The target is a Myb-like domain-containing protein from Phytophthora.

Target sequence: MSDEKRRNYSEEEDVMLLRQVLGDRPFQAQRGKITGAWDALAAKLVADDSFPRLKLSGKNAQSRFDKLVKTRRQENEESMAASGVSEEESEKALLLDELIELVDDHTESVCAAKAADTLKRQREEEASATARRLTMETL

Starting minibinder sequence: SLREILIIVDDLVDELQRILQYLWNNEDDDDDNDDLDYIIDFFYNMYVSIEKLSYKLRKEIEKLQ

All structures and effects described here come from computation, not from experiment.

## Round 1: D10N

On the binder's first helix, D10 rests against target R31, forming a salt bridge and a backbone hydrogen bond. Per the prediction, D10N appears to compromise binding severely. No reliable bound structure emerges, which suggests that the starting design depends on this charge pair.

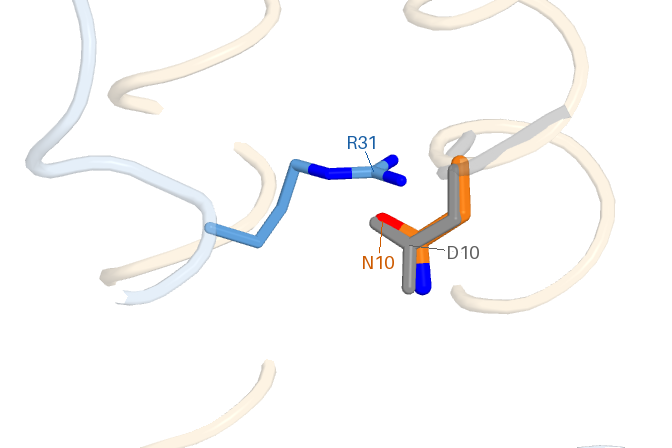
D10N laid onto the earlier pose near target R31, with the old side chain gray, the new one orange and target residues blue. These views use one predicted model apiece and draw its polar contacts as dashes; the description keeps to bonds found in a majority of the models.

## Round 2: W24F+E51D+S54D

Binder W24 lies against target Q62, S63 and D66. On the second helix, E51 hydrogen-bonds to target I34 and T35, while S54 grazes R31. With these swaps, the binder is predicted to hold the target less tightly.

F24 touches target K59 and S63, and D51 trades the I34 and T35 bonds for one to the G32 backbone. D54 gains a salt bridge to R31, but binder D10 and R58 each give up a contact there. No single swap can be blamed.

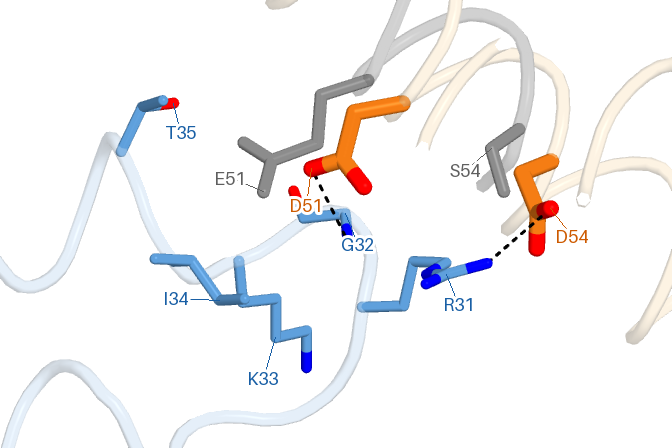
E51D and S54D with target residues R31 to T35.

## Round 3: N25D+E27Q+D32E

Binder N25 touches target K70. In the binder's loop, E27 forms salt bridges with target R7 and K67, and D32 has no lasting partner. Our model suggests that N25D+E27Q+D32E enhances recognition of the target, and all three swaps carry forward.

D25 adds a salt bridge to K70, Q27 exchanges its charge pairs for a backbone hydrogen bond with K67, and E32 brushes R7. This may spread the acidic groups more suitably, though their separate contributions are unknown.

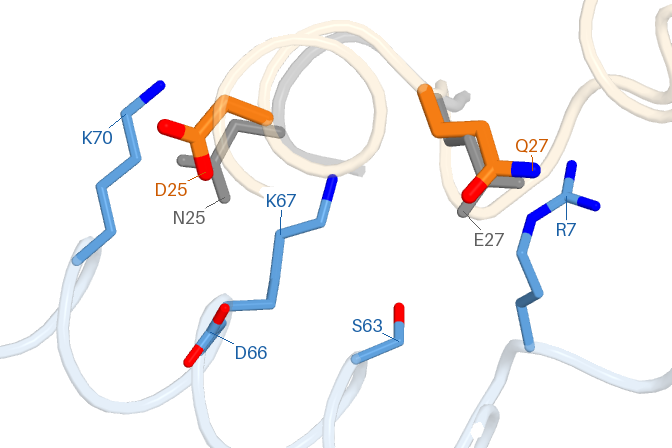
E27Q and N25D with target R7, K67 and K70.

## Round 4: Y55D

Y55, on the binder's second helix, leans on target loop residues G32 and K33. With Y55D, predicted binding comes out much stronger than for the best design so far, and the swap is kept.

D55 preserves both contacts and adds a salt bridge to K33, which tyrosine cannot offer. That probably outweighs two drawbacks: binder K59 now sits near the similarly charged K33, and binder D14 loses its bridge to target K114.

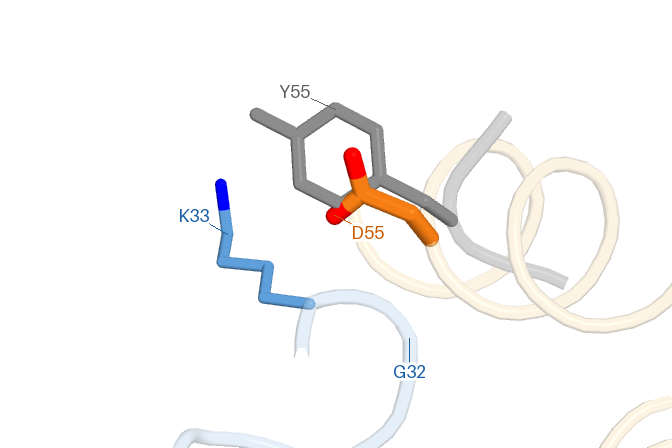
Y55D with target G32 and K33.

## Round 5: Q27K+Y47P+E51M

Binder Q27 contacts target R7 and K67, Y47 contacts T35 and Q62, and E51 hydrogen-bonds to I34 and T35. Computed binding by this variant trails far behind the best design so far.

The model finds no dependable placement. Any swap could be responsible: lysine brings positive charge to a positive patch, proline tends to break helices, and methionine cannot replace a carboxylate's hydrogen bonds.

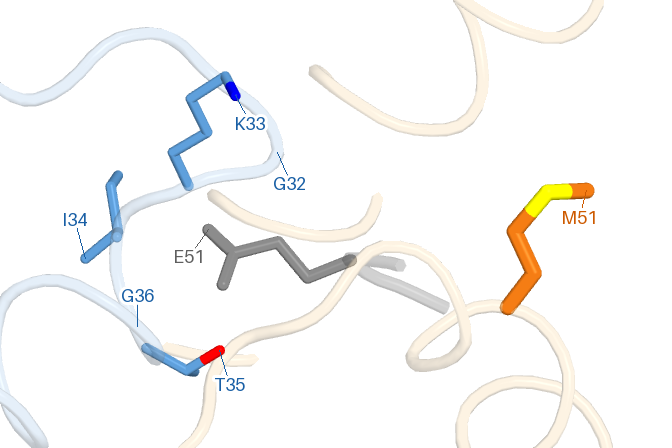
E51M laid onto the earlier pose, with target G32 to G36.

## Round 6: D10N

Binder D10 still holds target R31 through packing, a salt bridge and a backbone hydrogen bond. Per the prediction, D10N now appears roughly neutral, and it is not adopted.

N10 keeps only the packing. The swaps accepted since round 1 may anchor the binder well enough to spare this bridge, so a swap's effect depends on the design that receives it.

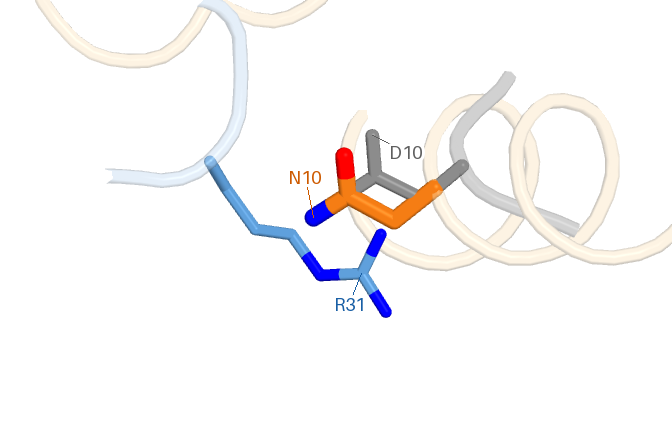
D10N with target R31.

## Round 7: E4K

Early in the first helix, binder E4 only skims target R121. With E4K, the binder is expected to bind about as tightly, and E4 stays. K4 finds no steady partner, so this position is probably too peripheral for its charge to matter.

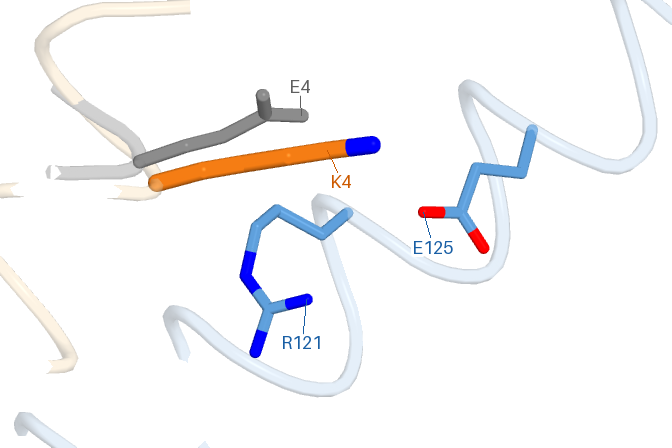
E4K with target R121 and E125.

## Round 8: S54D

Binder S54 makes faint contact with target R31 and G32. Our model suggests that S54D hinders recognition of the target.

D54 settles against G32 without a salt bridge. Binder D14 regains its bridge to target K114, while D10 loses its own to R31. Round 6 tolerates that loss, so the contacts explain little; another acid may simply be unwelcome between binder E51 and D55.

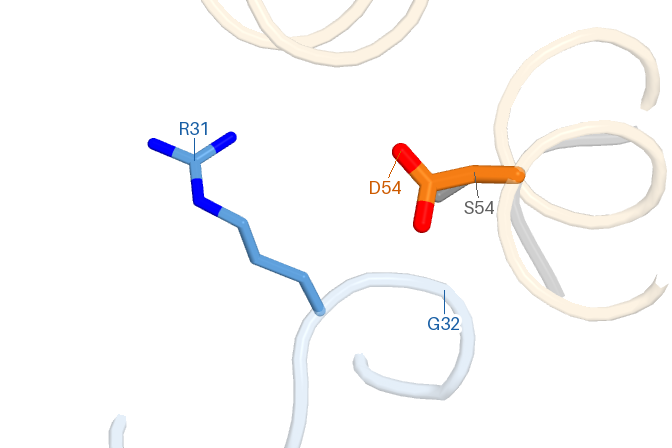
S54D with target R31 and G32.

## Round 9: E32Y+D37E+D55A

Binder E32 and D37 both brush target R7, and D55 pairs with K33. With these swaps, modelled binding comes out weaker than for the best design so far.

Y32 reaches target K5 and E37 bridges to R7, but A55 retains only G32. Given round 4, losing the K33 salt bridge is a plausible cause, although D55A is not tested alone.

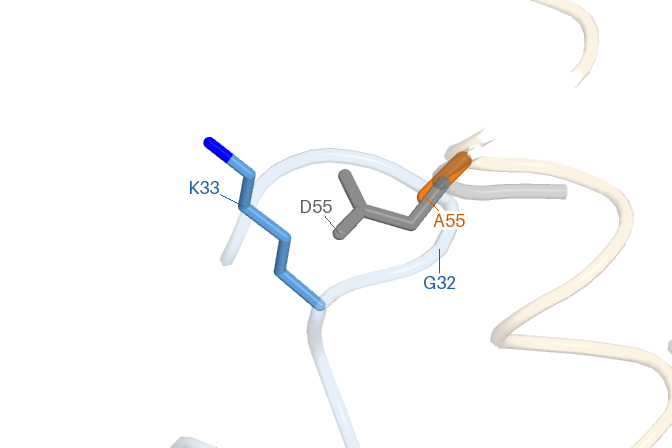
D55A with target G32 and K33.

## Round 10: D10M+D14Y+D29M

Binder D10 and D14 form salt bridges with target R31, as D29 does with K67. Predicted binding by this variant falls far short of the best design so far. No trustworthy complex results, probably because removing these acids together leaves the target's positive charges poorly matched.

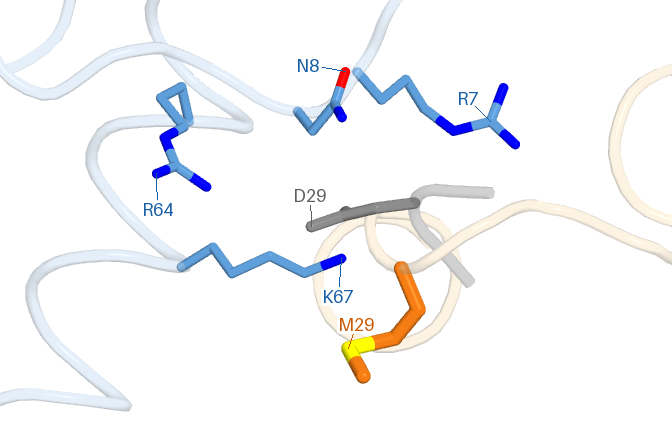
D29M laid onto the earlier pose, with target R7, N8, R64 and K67.

## Round 11: E4L+Q27R+Y44T

Binder E4 grazes target R121, Q27 meets R7 and K67, and Y44 lies against target K59. Per the model, E4L+Q27R+Y44T appears to compromise binding heavily.

The binder docks differently: R27 makes a backbone hydrogen bond with target K59, T44 meets D66 and K70, and L4 has no stable contact. The missing aromatic ring or the loop's added positive charge may disfavor the original arrangement.

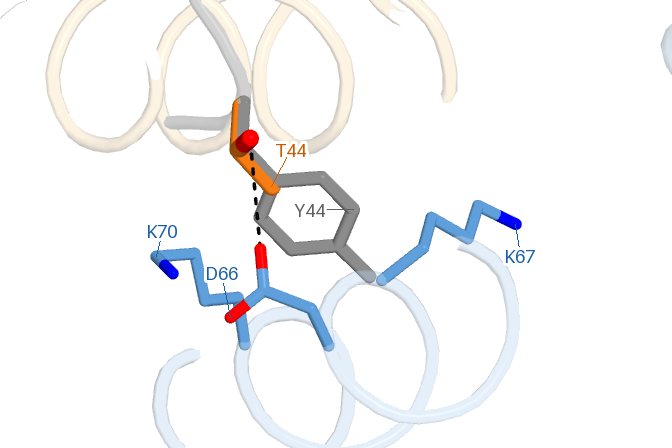
Y44T with target D66, K67 and K70, the old binder laid onto the new pose.

## Round 12: R58K

Late in the second helix, binder R58 presses against target Q30 and R31 and hydrogen-bonds to the R31 backbone. With R58K, the binder is predicted to bind far less tightly.

K58 keeps the hydrogen bond but loses the packing, and binder D10 and D55 also shed contacts. Since the charge is unchanged, arginine's reach and broad, flat tip probably help seat this target loop.

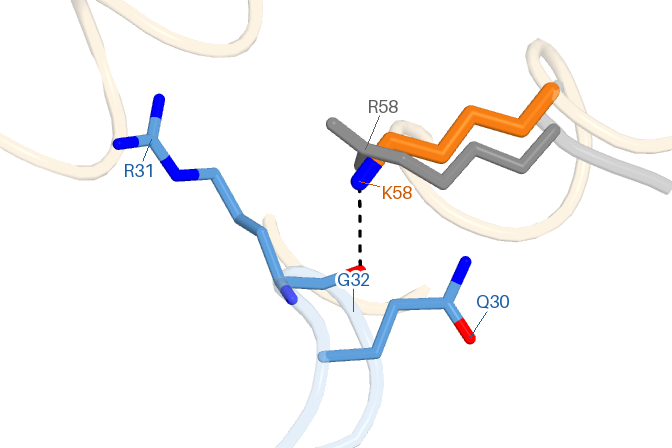
R58K with target Q30, R31 and G32.

## Round 13: E51D

Binder E51 nestles against target G32 through T35, hydrogen-bonding to the I34 and T35 backbone and the T35 side chain. Our model suggests that E51D enhances recognition of the target, so it carries forward.

D51 keeps those bonds and adds one to the G32 backbone. Elsewhere, binder V13, D14 and Y44 gain contacts with target R31, K114 and K59, respectively, while D10 and R58 loosen their hold on R31. The shorter acid may fit more snugly here. Its different contacts in round 2 could reflect the accompanying swaps or the earlier background.

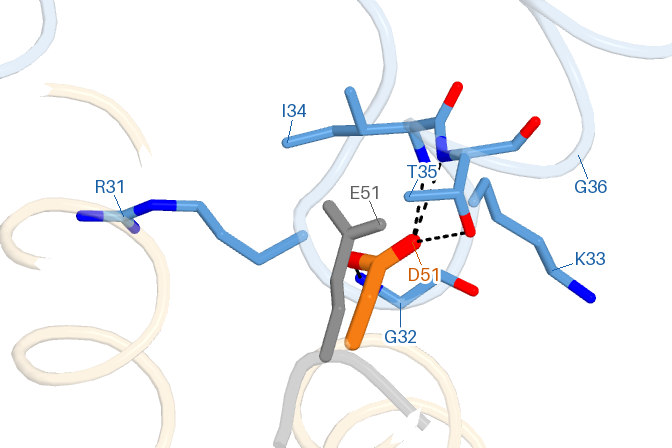
E51D with target R31 to G36.

## Round 14: D41N

D41, on the binder's second helix, forms a salt bridge with target K59. With D41N, computed binding comes out about equal to the best design so far, and D41 stays. N41 hydrogen-bonds to the same lysine, so a neutral polar partner seems sufficient.

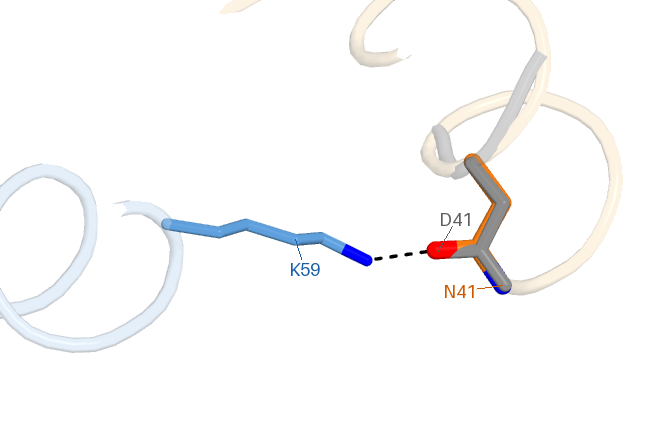
D41N with target K59.

## Round 15: D25N

Binder D25 now touches target K70 without a salt bridge. Predicted binding by the D25N variant resembles that of the best design so far, which is retained. N25 touches K70 too, and binder Q27 merely changes how it hydrogen-bonds to K67. The charge at position 25 appears dispensable here.

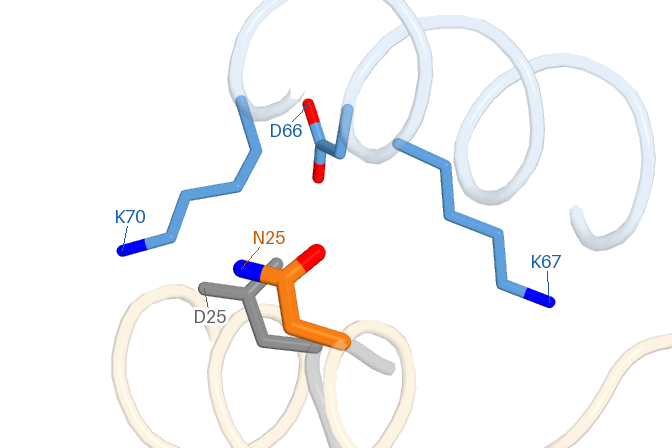
D25N with target D66, K67 and K70.

## Round 16: E32D

Binder loop residue E32 rests on target M1. With E32D, the binder is expected to bind about as tightly, and E32 remains. D32 only brushes target R7, suggesting that the M1 contact adds little.

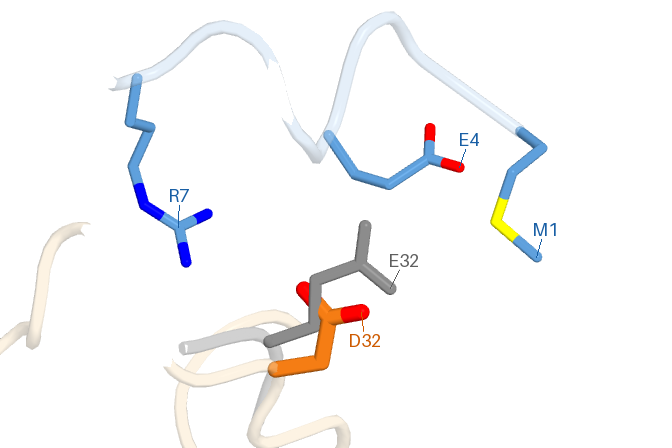
E32D with target M1, E4 and R7.

## What the predictions favor

The best design overall comes from round 13. It carries N25D+E27Q+D32E+E51D+Y55D and is predicted to bind far more strongly than the starting design.

Final sequence: SLREILIIVDDLVDELQRILQYLWDNQDDDDENDDLDYIIDFFYNMYVSIDKLSDKLRKEIEKLQ

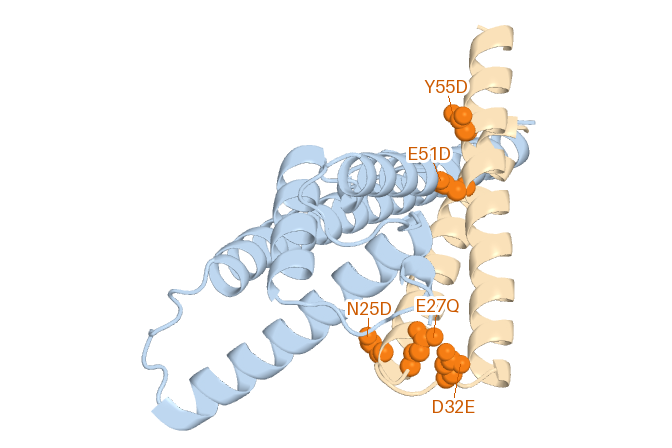
The final complex, with the target pale blue, the binder pale orange and the changed side chains as orange spheres.

The predictions favor an acidic binder fitted closely to target Q30 through T35. The clearest preferences on the binder are aspartate at 51 for hydrogen bonds to the target backbone, aspartate at 55 to pair with K33, and arginine at 58 against Q30. Serine suits position 54 better than aspartate.

Grouped swaps give less direct support for aromatic residues at binder positions 24, 44 and 47, neutral glutamine at 27, and acids at 10, 14 and 29 facing target R31 and K67. Binder positions 4, 25, 32 and 41 tolerate the single swaps tried.

The predictions argue against lysine at binder position 58 and against stripping several interface acids at once. More tentatively, they disfavor a positive charge at 27, proline within the second helix, and a nonpolar side chain at 51 or 55.